# Fitting a minibinder to an FMN reductase-like domain

A phenylalanine set in a loop stands out in this site, which also includes a strand rich in alanine and several helical residues. The target is an NADPH-dependent FMN reductase-like domain-containing protein from a Paludibacteraceae bacterium, and the binder has 82 residues. All structures here are computed, so every effect on binding is a prediction, not a measurement.

Target sequence: MDRVFYADLLGKGNRFYLKPAAAITTARRAGATATLDQLNKYFSLMQMPIVTSQYWNLVHGASDGQVEQDAEGLQTMRTLARNMAFILKCKQVALEHGVRMPEREATMFTNFVR

Starting binder: DDDDDELSKRIIELDDGSYIIIITIKHDGKRYTFEIEGPKDDDDRVHVAFLVDDNGDELAAVAIGNNSNLADIPRSFAEVLQ

A model of the two together, with the target as the first chain:
């Protein structure tokens, strides 16, 4: 994960700049919410607006051959997709009406103090 | 009622053990592509997918961890973008 974002940050890329982002994980493993937090931290570092849903973006695996198929997880995914589409549509409309993307400044690495 | 999606999946393995998964969904005459990058050897199994428009522009990113249902996520975006 770090390699993908770090390479873009150091390179010429505006690959992530001001593009909506969302993290999704499963709840089958301990630390699923910590994984979401870590992914959201990278989005914040890359200047990406974070899109949310109506709960943590978790999908629960069916554990006992269930008929539920994780209805709550599926609802969360549909809501996330709708929110993402809304944000994308807002961006499209704004650009069509003359709102300009801010120019990205070159990243300075002041974290390594002399 | 199940002909509203055409989904293809392609995996490109890189020399350093990382990989790219390309998922293309055709829905209602439009094509949506998600490009997912992730390390091959990482137990985290984090994938970053990009929603790509017809011009090849990356519109959004979705990071998917712990082997979430990859096919349902791009399909949901395609349905809502209508």
């Amino acid at each position: 994960m770090d390699r993908v974002f770090y390479a873009d940050l150091l390179g010429k890329g505006n690959r992530f700049y001001l593009k909506p982002a969302a993290a999704i994980t499963t709840a089958r493993r301990a630390g699923a919410t910590a994984t979401l937090d870590q992914l959201n931290k990278y989005f914040s570092l890359m200047q990406m607006p974070i899109v949310t849903s109506q709960y943590w973006n978790l999908v629960h695996g069916a554990s006992d051959g269930q008929v539920e198929q994780d209805a709550e997880g599926l609802q969360t995914m549909r809501t996330l997709a709708r929110n993402m589409a809304f944000i994308l549509k807002c961006k499209q409309v704004a650009l069509e009406h003359g709102v300009r993307m801010p120019e990205r400044e070159a990243t300075m690495f002041t974290n390594f103090v002399r | 009622d199940d002909d509203d999606d055409e989904l293809s999946k392609r995996i490109i393995e890189l020399d350093d053990g990382s990989y790219i998964i390309i998922i293309t969904i055709k829905h209602d005459g439009k094509r949506y592509t998600f490009e997912i990058e992730g390390p091959k050897d990482d137990d985290d199994r984090v994938h970053v997918a990009f929603l790509v428009d017809d011009n090849g522009d990356e519109l959004a990113a979705v990071a998917i961890g712990n082997n979430s249902n990859l096919a349902d996520i791009p399909r949901s975006f395609a349905e809502v973008l209508q």

Each variant is made from the running best and compared with it. That is initially the starting binder, which has no reliable placement on the target.

## The binder's sheet, loops and helix

Problem 1. A60E and G65Y alter the binder's fifth strand, where no contacts can be assigned. Is predicted binding impaired?

Solution. Yes, impaired. The placement stays uncertain, so contacts cannot explain the loss.

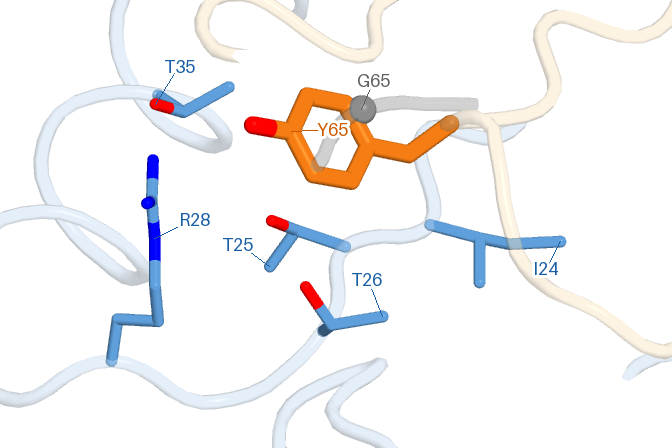
G65Y near target I24, T25 and T35, with the old residue gray, the new one orange and the target's residues blue. Only one of the repeated predictions is pictured each time, with dashes for its possible hydrogen bonds; the description keeps to bonds found in a majority of the models.

Problem 2. V80S puts a small polar side chain in the binder's helix, replacing a valine with no known partner. Does it reduce predicted binding?

Solution. No, binding holds. The serine only grazes target A81, perhaps too lightly to matter, and is not kept.

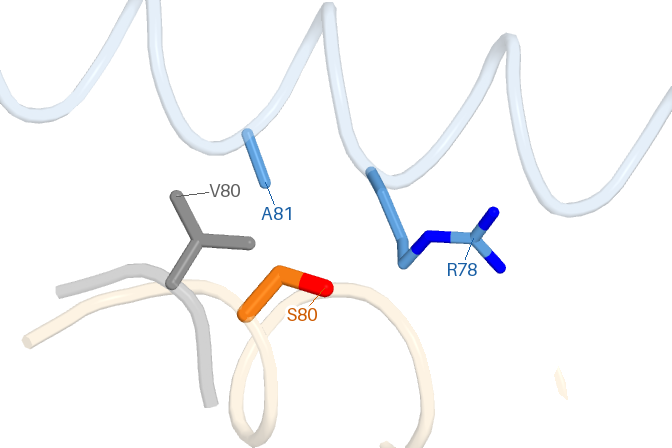
V80S near target R78 and A81, with the old binder laid onto the new pose.

Problem 3. S18A removes a hydroxyl with no known contact from the binder's second strand. Does it tighten or loosen the modelled complex?

Solution. Neither; the complex is about unchanged and still poorly defined. The starting binder remains the running best.

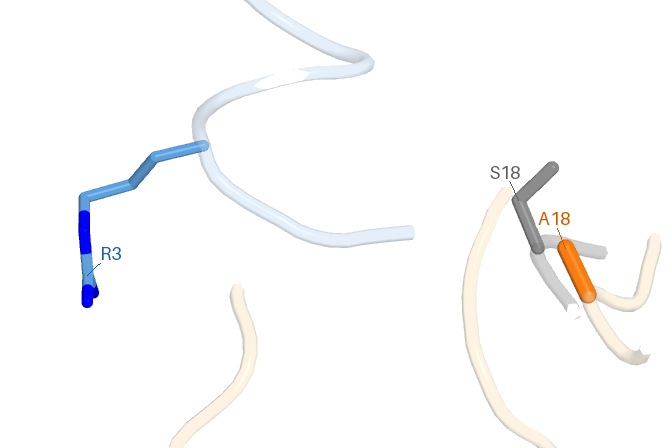
S18A shown with target R3.

Problem 4. E37Q removes a charge from the binder's third strand, and A61G a methyl from its fifth. Neither position has established contacts. Is predicted binding impaired?

Solution. Yes, impaired. Glycine can destabilize a strand, but the paired changes and uncertain placement leave the cause open.

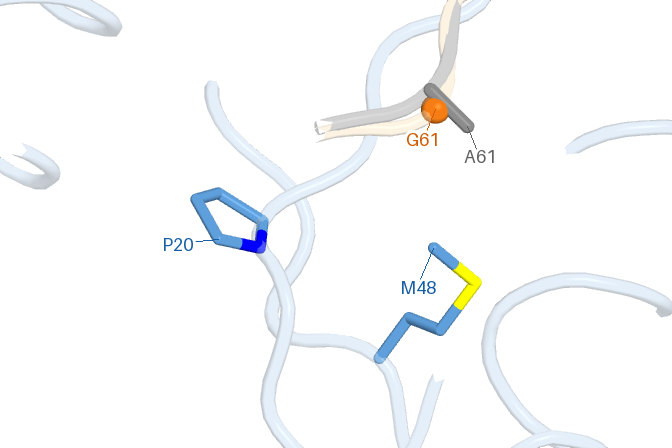
A61G near target P20 and M48.

Problem 5. D43N and S68D move a negative charge between binder loop positions with no known partners. Do they reduce predicted binding?

Solution. No, binding holds. The binder still finds no definite position, and neither change is carried forward.

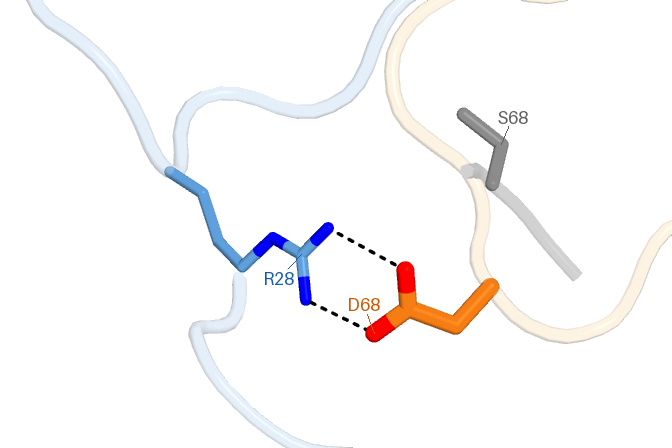
S68D near target R28, with the old binder superimposed on the new pose.

Problem 6. E37Y and A63V enlarge two binder strand residues whose contacts are unresolved. Do they tighten or loosen the modelled complex?

Solution. They loosen it. No dependable interface emerges to show why.

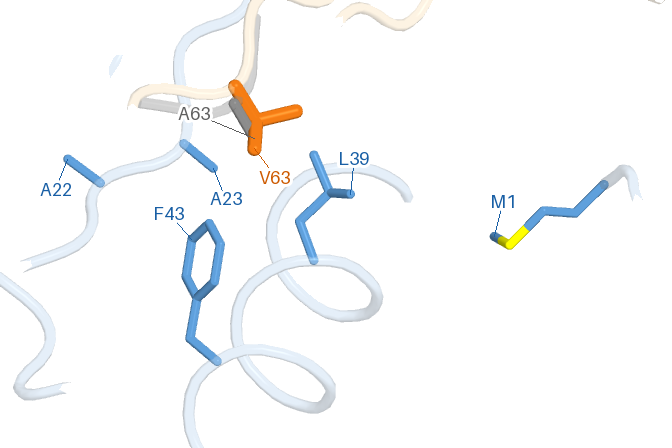
A63V among target A22, A23, L39 and F43.

Problem 7. A61I gives the binder a branched hydrophobic side chain in place of an alanine with no assigned contact. Is predicted binding impaired?

Solution. No, it's preserved, though the change is not kept. With the placement still unsettled, this says little about how isoleucine would fit an interface.

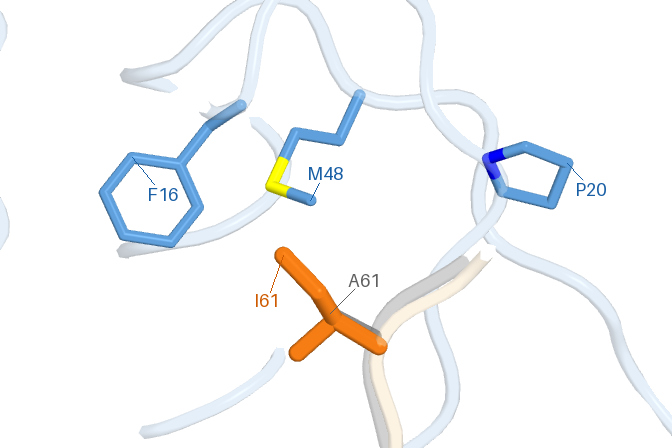
A61I near target F16, P20 and M48.

Problem 8. A61S adds a hydroxyl to the binder's fifth strand, and L81W a large ring system to its helix. Neither old residue has a clear partner. Do they reduce predicted binding?

Solution. Yes, they reduce it. There are no trustworthy contacts to implicate either change.

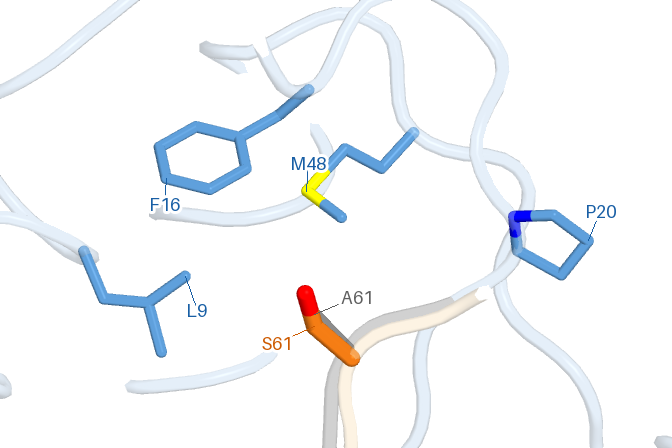
A61S near target L9, F16, P20 and M48.

Problem 9. F77L and V80A shrink two hydrophobic residues of the binder's helix, both without established contacts. Do they tighten or loosen the modelled complex?

Solution. They tighten it greatly, and this variant becomes the running best. The binder now takes a definite position. Its L77 rests against target A81, M84 and A85, while its A80 meets target R82 and makes a backbone hydrogen bond to target K89. The binder's fifth strand also pairs with the target's strand. Smaller side chains plausibly let the two helices sit together, although neither change can be credited alone.

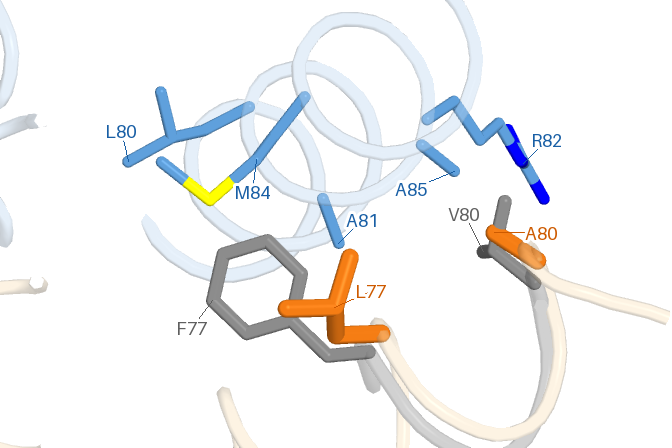
F77L and V80A beside target A81, R82, M84 and A85.

## The paired strands and their surroundings

Problem 10. F50V, A61L and S68E come together. Binder F50 lies against target F16, binder A61 shares backbone hydrogen bonds with target P20 and A22, and binder S68 brushes target S63 and D64. Is predicted binding impaired?

Solution. Yes, impaired. Binder V50 still reaches target F16, and binder L61 keeps its backbone bonds while adding contacts with target F16 and F43. The glutamate has no lasting partner. However, the binder shifts: its V48 and V62 gain target F5 and I24, while its A60 and A63 lose target L88 and A23. The leucine may win its contacts by displacing its neighbours.

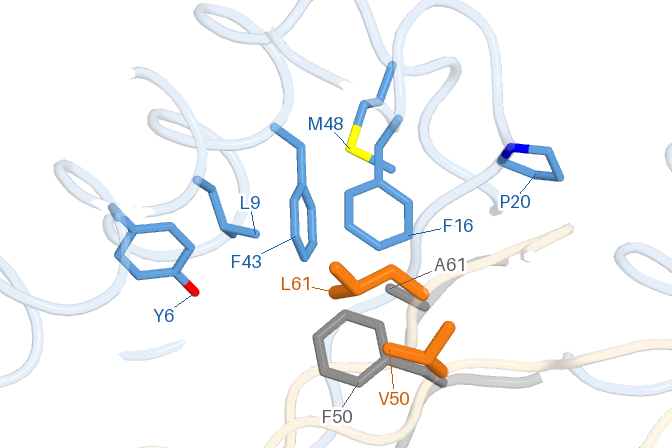
A61L and F50V near target F16, P20 and F43.

Problem 11. L59F, A61F and A63G all alter the binder's fifth strand. Its L59 skims target K19, P20 and L88, and its A61 pairs with target P20 and A22. Its A63 pairs with target A22 and I24 and nestles against target A23 and L39. Do the changes reduce predicted binding?

Solution. Yes, they reduce it sharply, and the binder loses its defined placement. Two bulky rings and a flexible glycine probably disrupt the strand pairing, but their shares cannot be separated.

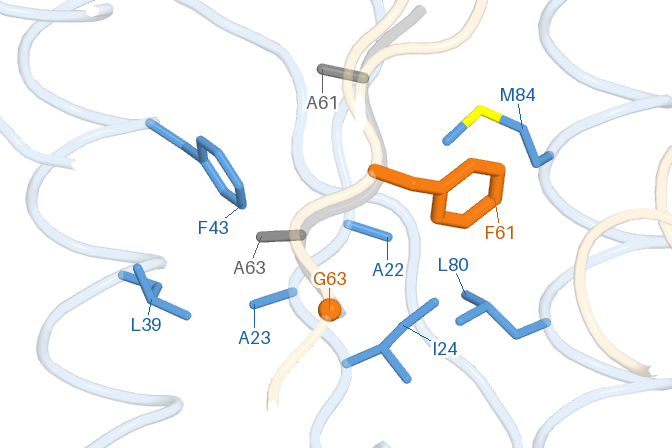
A61F and A63G with target A22, A23, I24, L39 and F43.

Problem 12. G65N replaces a binder glycine whose backbone forms hydrogen bonds with target I24 and T25. Does it tighten or loosen the modelled complex?

Solution. It tightens the complex and joins the running best. The binder shifts, and the asparagine keeps both bonds, extends backbone pairing to target T26 and adds a hydrogen bond to target T25. It also packs against target T25 and T35. A modest side chain seems to fill space that glycine leaves empty, though this variant cannot separate packing from hydrogen bonding.

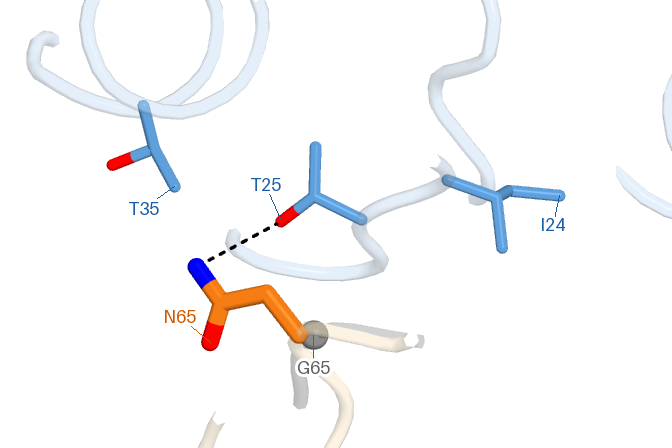
G65N beside target I24, T25 and T35.

Problem 13. E37I is combined with F50V and A61L. Binder E37 lightly touches target V4 and R15, binder F50 contacts target F16, and binder A61 pairs with target P20 and A22. Is predicted binding impaired?

Solution. Yes, severely. The isoleucine finds no stable contact, the valine retains target F16, and the leucine again adds target F16 and F43. Binder A60 and V62 gain target P20 and I24, but binder A63 loses target A23, and binder N65 loses its pairing with target T26. Both variants carrying F50V and A61L give up the contact with target A23, which suggests that one or both changes disturb the strand's seating.

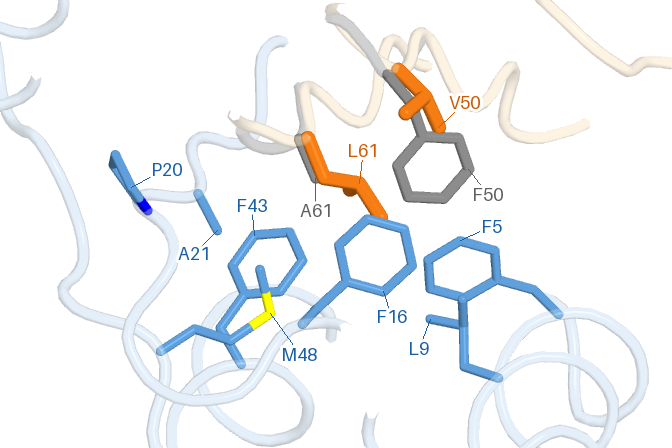
A61L and F50V among target F5, F16, P20 and F43.

## Contacts flanking the strand pair

Problem 14. N69I makes a binder loop residue hydrophobic where the asparagine has no persistent target contact. Does it reduce predicted binding?

Solution. Yes, it reduces it. The isoleucine reaches target I24 and M77, and binder N65 gains a hydrogen bond to the backbone of target T26. However, binder N65 loses its backbone bond to target T25, and binder E58 and A60 part from target F16 and M84. The local gain appears to cost more along the rest of the interface.

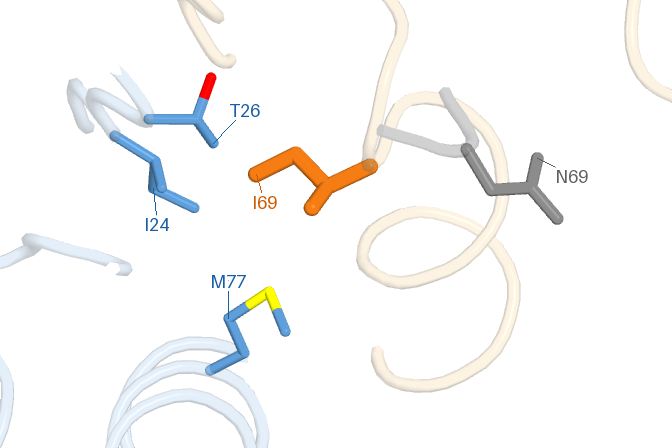
N69I near target I24, T26 and M77.

Problem 15. V46T and V48F replace two valines of the binder's fourth strand, both resting on target M1. S76A replaces a helix serine that grazes target M77 and A81. Do the three changes tighten or loosen the modelled complex?

Solution. They tighten it, and all three enter the running best. Binder F48 now lies against target F5, while binder T46 only brushes target L39. Binder A76 keeps the serine's faint contacts, and binder L77 loses target A85. The meeting of aromatic rings is a plausible source of the gain, as is alanine's preference for helices, but no change is tested alone.

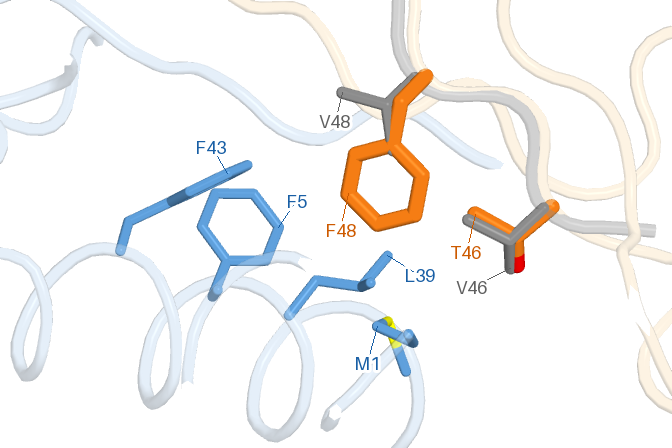
V48F and V46T near target M1, F5, L39 and F43.

Problem 16. R45K keeps the positive charge of a binder loop residue that has no regular partner on the target. Is predicted binding impaired?

Solution. No, it's preserved. Lysine likewise makes no lasting contact, which probably explains the indifference. The running best keeps arginine.

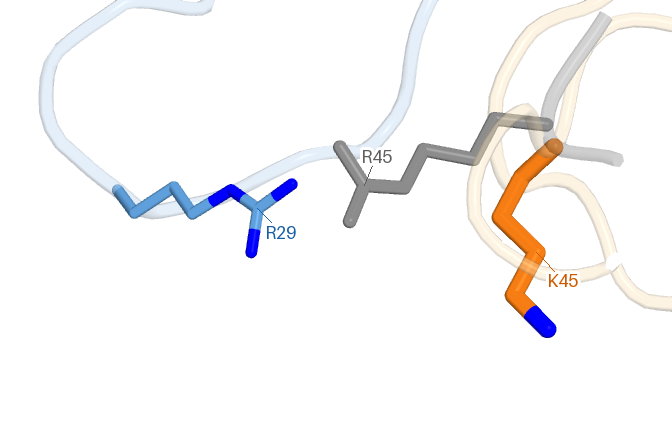
R45K shown with target R29.

Problem 17. T46Y, D72I and I73L alter both sheet and helix. Binder T46 skims target L39, binder D72 leans on target M77, and binder I73 contacts target I24 and M77. Do the changes reduce predicted binding?

Solution. Yes, they reduce it greatly. Yet the tyrosine packs against target T35 and L39, the new isoleucine against target V67, L74 and M77, and the leucine against target I24 and A81. Binder V62, S68 and N69 also gain target I24, D64 and E68, respectively. Binder position 73 does lose target M77, but the contacts do not readily explain so large a decline.

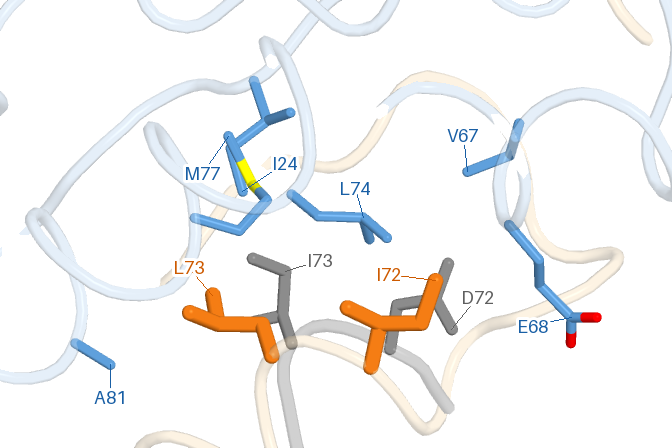
I73L and D72I among target I24, V67, L74, M77 and A81.

Problem 18. N65V replaces the binder asparagine that pairs with target I24 and T26, hydrogen bonds to target T25, and packs against target T25 and T35. Does it tighten or loosen the modelled complex?

Solution. Neither; predicted binding is about unchanged, and asparagine stays. Valine gives up the side-chain hydrogen bond and the pairing with target T26. It still packs against target T25 and T35, with backbone bonds to target I24 and T25, and binder F48 gains target L39. Compact packing may therefore matter more here than the amide itself.

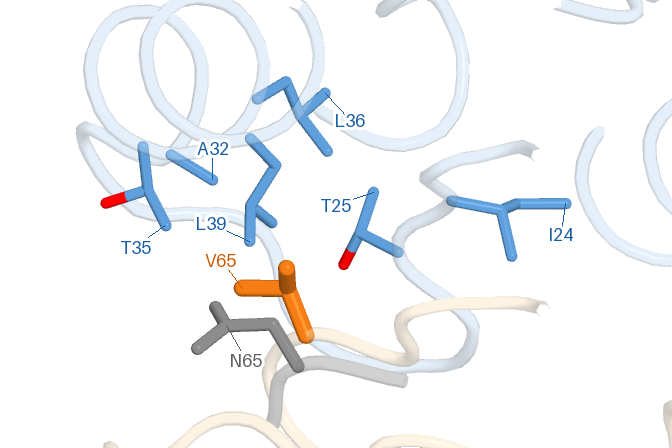
N65V beside target I24, T25, T35 and L39.

## The whole interface

The best design overall carries V46T, V48F, G65N, S76A, F77L and V80A. It is predicted to bind far better than the starting binder, with a confidently modelled interface.

Final binder: DDDDDELSKRIIELDDGSYIIIITIKHDGKRYTFEIEGPKDDDDRTHFAFLVDDNGDELAAVAINNNSNLADIPRALAEALQ

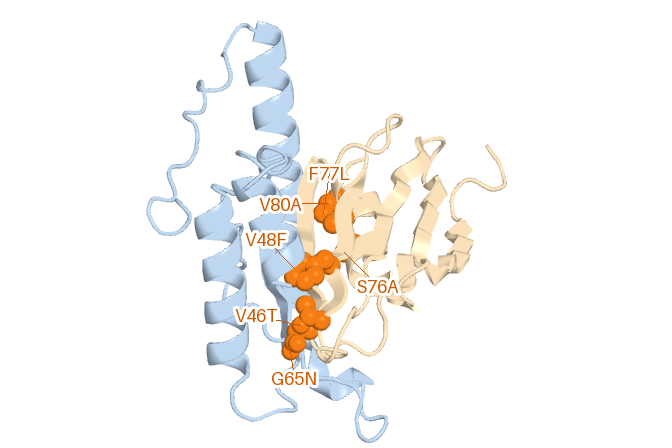
The final complex, with the target pale blue, the binder pale orange and side chains that differ from the start as orange spheres.

The predictions favor a binder strand that pairs with the target backbone from P20 to T26, through binder positions 61, 63 and 65. Alanine is the best supported choice at 61 and 63, while 65 takes a compact asparagine or valine against target T25 and T35.

Along the target helix from M77 to K89, the favored binder offers small to medium hydrophobic side chains, notably L77 and A80 together, supported by A60, V62, I73 and L81. Elsewhere, binder F48 and F50 meet the rings of target F5 and F16, and binder D41 and E58 form salt bridges with target R3 and R15, although those two acids are never varied.

The predictions argue against bulk at binder position 61 once the strands pair, glycine at 63 and valine at 50, with the caution that each appears there only alongside other changes. They also disfavor isoleucine at 69 and the combination of T46Y, D72I and I73L. Extra hydrophobic contact seems a poor trade on this target when it unsettles the paired strand.